Student: The target is an RNA polymerase alpha subunit C-terminal domain-containing protein from Mucilaginibacter.

Target sequence: MISAEQLLEQPVAGAGFSNNFTLLCGKMGFEKIGDIAALTPEQLLHRDGFTFHWLSELITFLEENQALHLLQARPPKENTAG

Starting nanobody sequence: QVQLVESGGGSVQAGGSLRLSCAASGNISNYLLLGWFRQGPGKEREGVASITTKDGETYYTDSVKGRFTISQDNAKNTIYLQMNSLKPEDTAMYFCAGLRFFSGWLPLGGFRIYWGRGTQVTVSS

A model of the two together, with the target as the first chain:
């Protein structure tokens, strides 16, 4: 088990993603998970190379690592978010 | 409970057409993206087409460009996949999928993908 902080430094290459996922990450300029997590959901959705298939694979990976919160691009507020 | 329900699959000869429907329970505008994935025998699931619900922007995988058209009908909470000039390699289970983003605090916030049960498309030569 690795922490969310460790996942931010996880290179996309060698993380077990499909070849298509890795190729699209290269097109979008993402070398590690942290590069993706730095974008807001709206920014990510409109990035050149983004596809629903690409995102679905990412979400599955993050869910398996208890790290889906990394895609919430907006920091939660102190104590409450909503 | 199922939030996305596909219909319109079936068998057709090569060169034929089919129109798939995906009815969403609830408001279709709650999804950022809706789309179609497919999985052929012994293959991994792949994206086929998708549409952004706000802007109507579309994506198609290269193998279907010019033959398939995705569209949405907000009044019916439904997306469609018009499949023309079908080929045997289009044979697959076709899945509707929807991407939602929930604003707010964990654990309720974040991206969620919802999948339909799938509808079979078979194209014979």
């Amino acid at each position: 088990m690795i922490s969310a902080e460790q996942l931010l430094e996880q290179p996309v290459a060698g993380a077990g993603f499909s070849n298509n996922f890795t190729l699209l990450c290269g097109k979008m300029g993402f070398e590690k998970i942290g590069d993706i997590a730095a974008l807001t959901p709206e920014q990510l959705l409109h990035r050149d190379g983004f596809t629903f298939h690409w995102l679905s694979e990412l979400i599955t990976f993050l869910e398996e690592n208890q790290a889906l919160h990394l895609l919430q691009a907006r920091p939660p507020k102190e104590n409450t978010a909503g | 409970q199922v939030q996305l329900v596909e219909s319109g699959g079936g068998s057709v000869q090569a060169g034929g057409s089919l129109r798939l429907s995906c009815a969403a329970s609830g408001n279709i505008s709650n999804y950022l993206l809706l789309g179609w994935f497919r999985q052929g025998p012994g293959k991994e699931r792949e994206g086929v087409a998708s549409i952004t619900t706000k802007d109507g922007e579309t994506y198609y995988t290269d193998s279907v460009k010019g033959r398939f058209t995705i569209s949405q009908d907000n009044a019916k909470n439904t997306i469609y996949l018009q499949m023309n000039s079908l080929k045997p390699e289009d044979t697959a289970m076709y899945f509707c999928a929807g991407l939602r983003f929930f604003s707010g605090w964990l654990p309720l916030g974040g991206f969620r993908i919802y999948w339909g049960r799938g509808t079979q498309v078979t194209v014979s030569s």

Tutor: All structures and binding outcomes here come from computer prediction rather than measurement.

Student: Numbering sequentially along each chain, take P107D in the nanobody's CDR3. The starting design has no reliable pose, so Pro107 has no known partner. Is binding gained or reduced?

Tutor: Reduced, the prediction says. The pose stays uncertain, so contacts can't explain why. The starting design remains our template, the best so far.

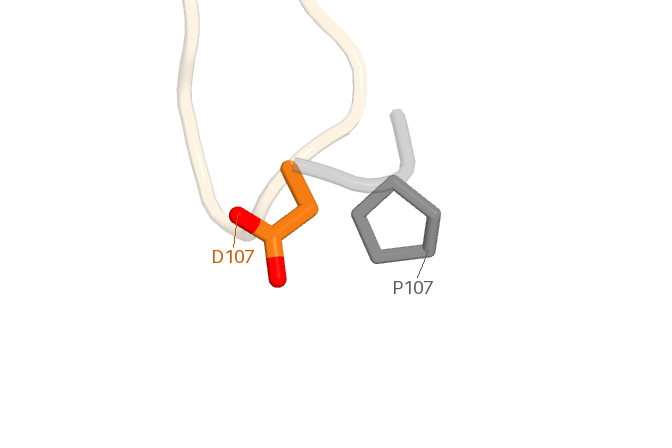
P107D, with no target residue close enough to draw; close-ups show the old side chain in gray, the new in orange and target residues in blue. These views use one predicted model apiece and draw its polar contacts as dashes; the discussion ignores those that don't recur across predictions.

Student: I'm worried G35F+F111P, in CDR1 and CDR3, might wreck binding. Neither old residue has a known contact. Should I be?

Tutor: Yes, binding is predicted to worsen, still without a dependable pose. Added bulk or a stiffer backbone could be responsible, but the edits can't be separated.

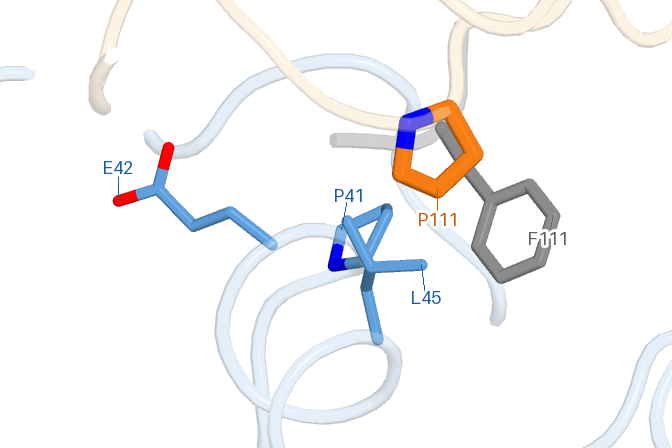
F111P near target Pro41, Glu42 and Leu45, with the old binder laid onto the new pose.

Student: So if I introduce F101D in CDR3, where Phe101 also has no established partner, does binding go down?

Tutor: Yes, it drops in the model. This trades an aromatic ring for a charge, but with no trustworthy pose the cause is unclear.

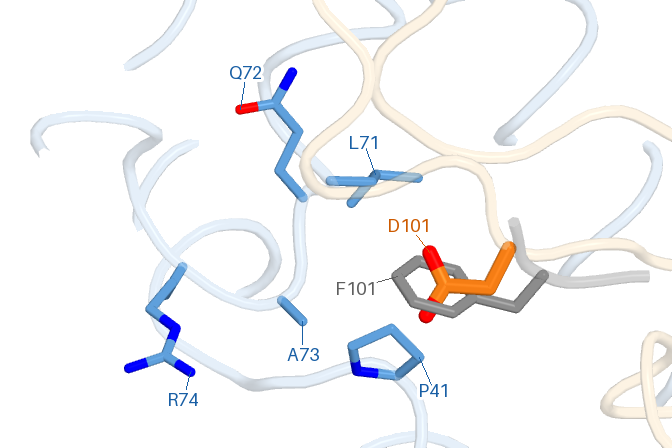
F101D with target Pro41, Leu71, Gln72, Ala73 and Arg74.

Student: Glu57 in CDR2 has no defined contact either. Would E57R likely compromise the hold on the target?

Tutor: Unlikely; the predicted hold tightens greatly, and a credible pose appears. Arg57 hydrogen-bonds to the backbone of target Leu45 and rests against target His46. Arginine's long reach and hydrogen-bond donors probably suit the exposed carbonyls at this helix end better than glutamate does. This candidate becomes the template.

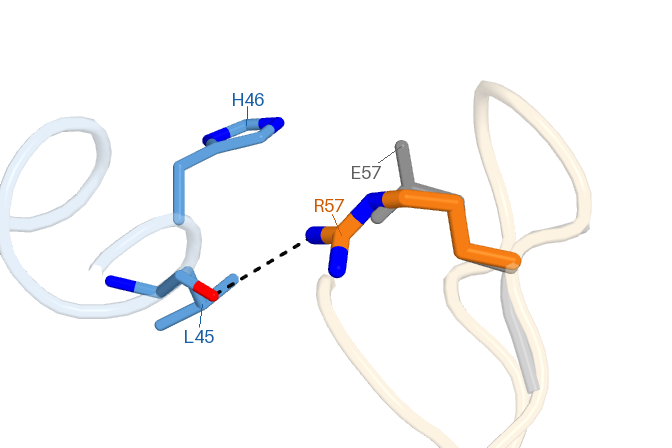
E57R with target Leu45 and His46.

Student: Binder Tyr59 in CDR2 lies against target Thr51, and Gly109 in CDR3 grazes target Gln72. Could you tell me how binding shifts, if at all, with Y59H+G109D?

Tutor: It shifts upward in the prediction, and both edits join the template. His59 only brushes target Phe50, and Asp109 brushes target Leu68 and His69. Elsewhere, binder Leu32 gains target Pro41 and Glu42, and binder Thr52 gains target Leu45. Arg57 loses its backbone hydrogen bond, while binder Phe101 and Trp105 leave target Pro41 and Pro75, respectively. The benefit may come from this reseating, though neither edit alone can be credited yet.

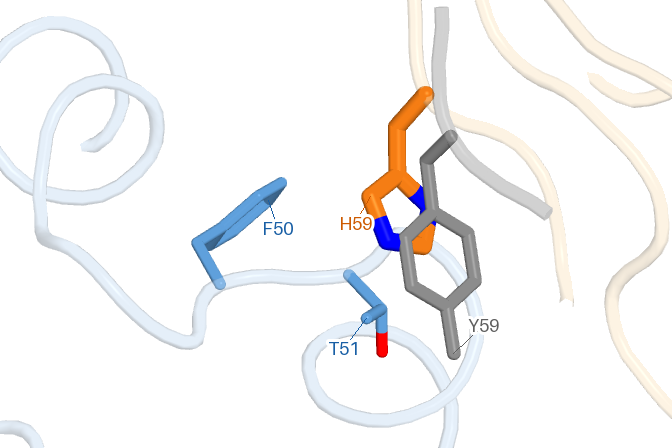
Y59H with target Phe50 and Thr51.

Student: Binder Phe111 sits against target Pro41 and Ala73. Does F111A leave affinity intact?

Tutor: No, predicted affinity drops sharply, and the pose becomes unreliable. Alanine's methyl group probably can't span the nonpolar patch that the ring covers. We keep Phe111.

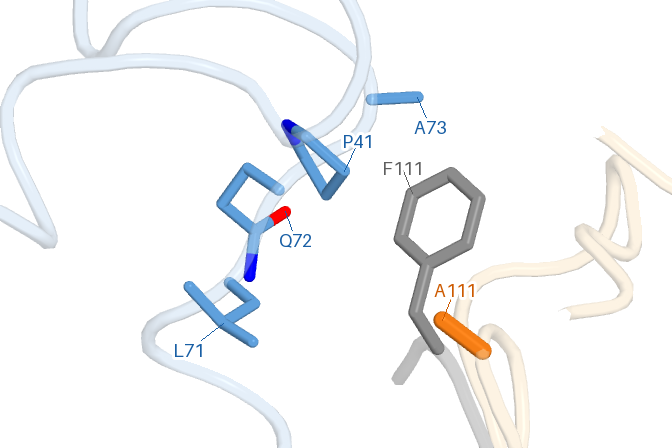
F111A laid onto the template's pose, with target Pro41, Leu71, Gln72 and Ala73.

Student: Leu106 in CDR3 makes no lasting contact with the target. Is binding gained or reduced with L106D?

Tutor: Reduced, as modelled. Asp106 finds no steady partner either, yet the pose moves. Binder Phe101 gains target Pro41, and Phe111 trades target Ala73 for Leu44. Binder Leu32 loses target Glu42, and binder Thr52 loses target Leu45. Leucine may help shape the loop, which would matter even without touching the target.

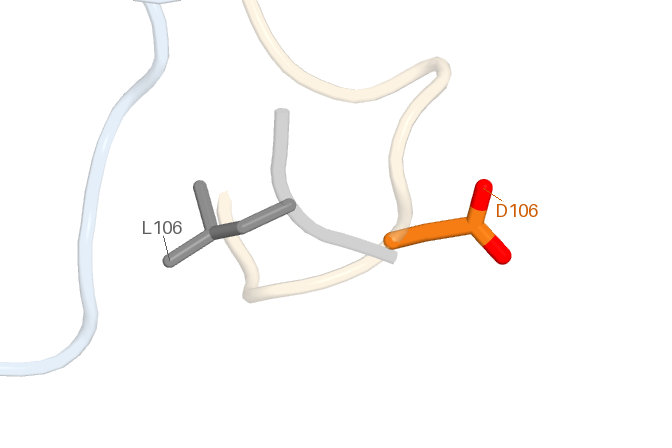
L106D, with the old binder laid onto the new pose and no target residue close enough to draw.

Student: Ser50 in CDR2 nestles against target Phe52, while Leu106 has no steady partner. Should I worry about S50R+L106G?

Tutor: Yes, binding is predicted to worsen greatly, with no convincing pose left. Arginine could crowd target Phe52, or glycine could loosen CDR3; this pair doesn't tell us which.

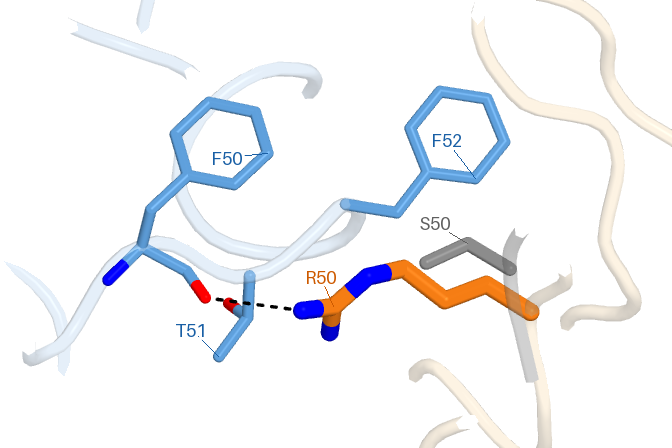
S50R with target Phe50, Thr51 and Phe52.

Student: Binder Asp109 only skims target Leu68 and His69. If I introduce D109V, does binding go down?

Tutor: Yes, it drops steeply in the prediction. Val109 skims target Leu68 and Gln72. Binder Leu33, Phe101 and Phe111 pick up target Leu45, Pro41 and Ile59, respectively, but binder Leu32 and Thr52 lose their contacts with target Pro41, Glu42 and Leu45. Branched, nonpolar valine may favor a different loop shape.

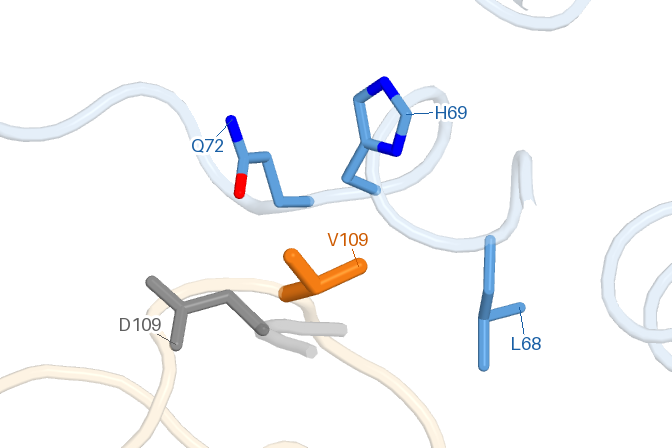
D109V with target Leu68, His69 and Gln72.

Student: Would D109G, restoring glycine at that same lightly touching position, compromise the hold?

Tutor: Yes, the model suggests so, though less than valine. Gly109 makes a backbone hydrogen bond to target Gln72, and binder Phe101, Trp105 and Phe111 gain target Pro41, Pro75 and Leu71, respectively. But the same Leu32 and Thr52 contacts vanish. This isolates Asp109 as useful, and it stays. Both replacements suggest that it supports a seating that brings those binder residues onto the target's Pro41 helix.

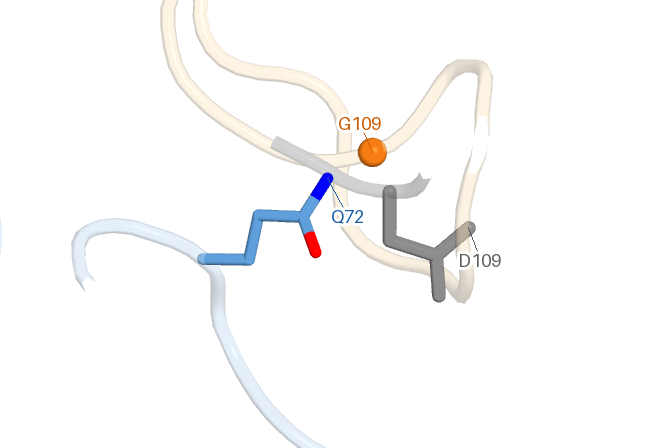
D109G with target Gln72.

Student: Ala97, at the base of CDR3, touches target Phe52. How does binding shift, if at all, with A97V?

Tutor: It shifts far downward in the prediction, and no reliable pose survives. The fit around target Phe52 is probably too snug for two extra methyl groups, even nonpolar ones.

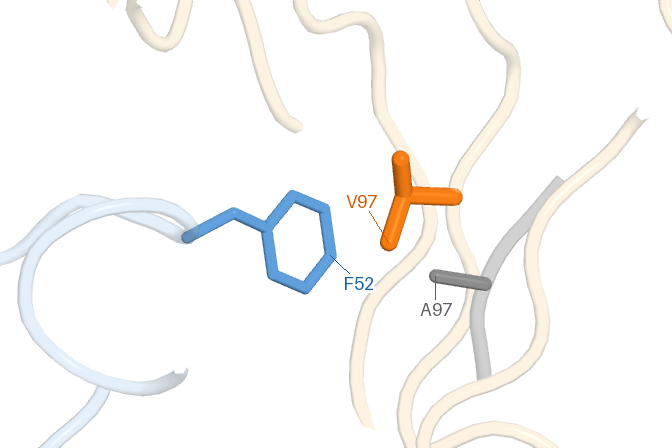
A97V with target Phe52.

Student: Leu34 in CDR1 makes only glancing contact with target Phe52. Does L34N leave affinity intact?

Tutor: No, computed affinity drops heavily. Asn34 still grazes that ring, while binder Arg57 loses target His46. Those contacts hardly explain so large a fall. Perhaps leucine supports the nanobody's core and loops in a way polar asparagine can't.

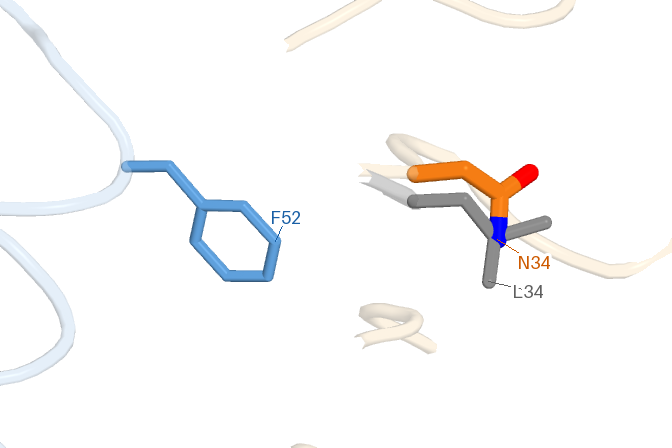
L34N with target Phe52.

Student: Leu99 in CDR3 presses against target Phe52 and Leu55. Is binding gained or reduced with L99F?

Tutor: Gained, according to the model. Phe99 keeps both partners and also reaches target Pro41 and Ile59. The larger ring seems to fill a hydrophobic space that leucine only partly occupies. Phe99 goes into the template.

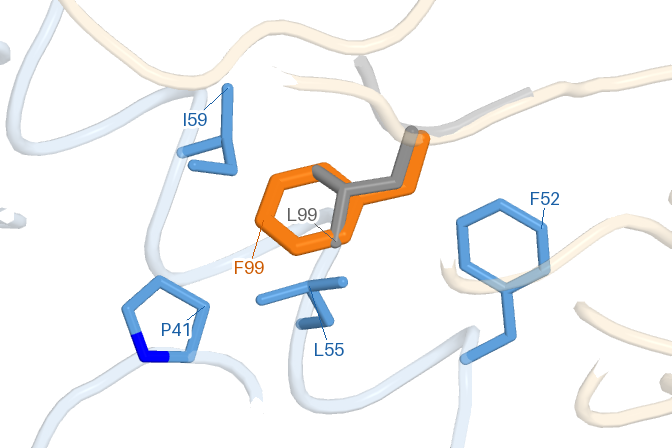
L99F with target Pro41, Phe52, Leu55 and Ile59.

Student: I'm worried about S50L, given that binder Ser50 touches target Phe52. Should I be?

Tutor: Yes, binding is predicted to worsen greatly, and the pose is no longer dependable. Leucine would ordinarily suit an aromatic neighbor, so size is the likelier problem. That also fits the earlier candidate carrying arginine here.

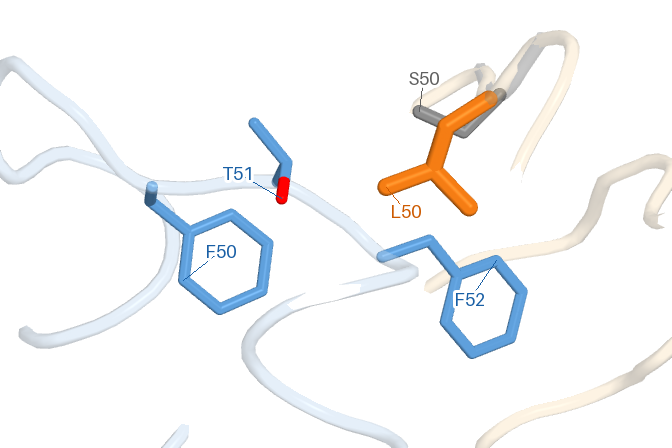
S50L laid onto the template's pose, with target Phe50, Thr51 and Phe52.

Student: In the current template, binder His59 leans on target Thr51. If I introduce H59S, does binding go down?

Tutor: No, it holds roughly steady in the prediction. Ser59 has no persistent target contact, so touching Thr51 apparently adds little. With no clear gain, the template keeps His59.

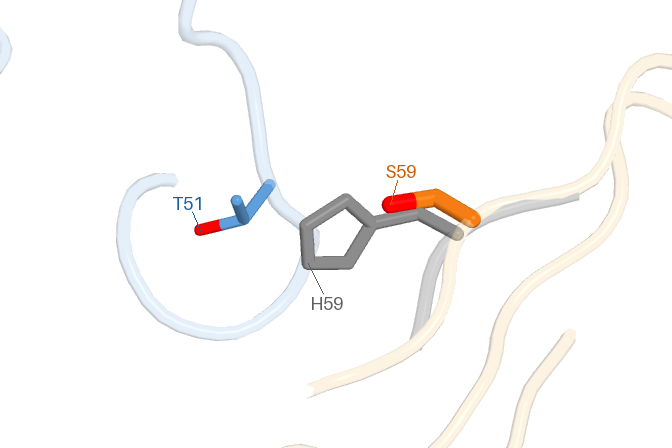
H59S with target Thr51.

Student: Besides that His59 contact with target Thr51, binder Phe111 now covers target Pro41, Leu71, Gln72 and Ala73. Would H59Y+F111N compromise the hold?

Tutor: Yes, the predicted hold weakens. Tyr59 still meets target Thr51, but Asn111 merely brushes target Leu68, while binder Phe101 picks up target Ala73. Losing the Phe111 ring is the plausible cause, as with alanine, although the tyrosine's share isn't isolated.

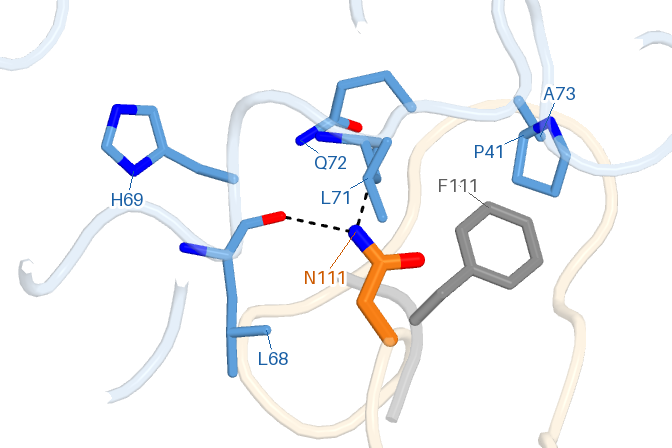
F111N with target Pro41, Leu68, His69, Leu71, Gln72 and Ala73.

Student: Which design comes out best overall?

Tutor: The template carrying E57R+Y59H+L99F+G109D. It is predicted to bind far better than the start, with a confidently modelled interface.

Final sequence: QVQLVESGGGSVQAGGSLRLSCAASGNISNYLLLGWFRQGPGKEREGVASITTKDGRTHYTDSVKGRFTISQDNAKNTIYLQMNSLKPEDTAMYFCAGFRFFSGWLPLDGFRIYWGRGTQVTVSS

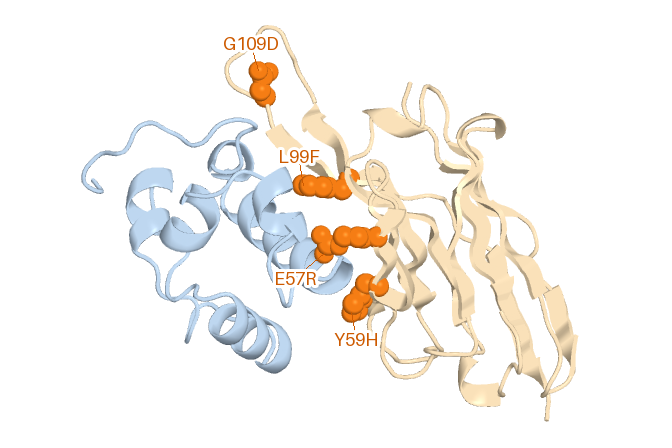
The final complex, with the target in pale blue, the binder in pale orange and side chains that differ from the start as orange spheres.

Student: So what does this target want from a binder?

Tutor: The predictions favor a close, largely nonpolar fit around target Phe52, which is surrounded by binder Leu33, Phe37, Ser50, Ala97, Phe99 and Ile113. They favor small side chains at binder positions 50 and 97, but large aromatic ones at 99 and 111. Phe99 joins Ile113 against target Leu55 and Ile59, while Phe111 bridges target Pro41 and the loop from Leu71 to Ala73.

Around that center, binder Leu32 covers target Pro41, Glu42 and Leu45. The backbone of framework Gly47 hydrogen-bonds to target His53, and binder Asp55 hydrogen-bonds to target His46, against which Arg57 also rests. Arginine is strongly favored over glutamate at binder position 57, whereas position 59 accepts histidine or serine about equally.

The predictions argue against adding bulk at binder positions 50 or 97, removing the ring at 111, or making Leu34 or Leu106 polar. They also favor Asp109 over glycine or valine: like those two leucines, it has little direct contact with the target but may help hold the loops in place.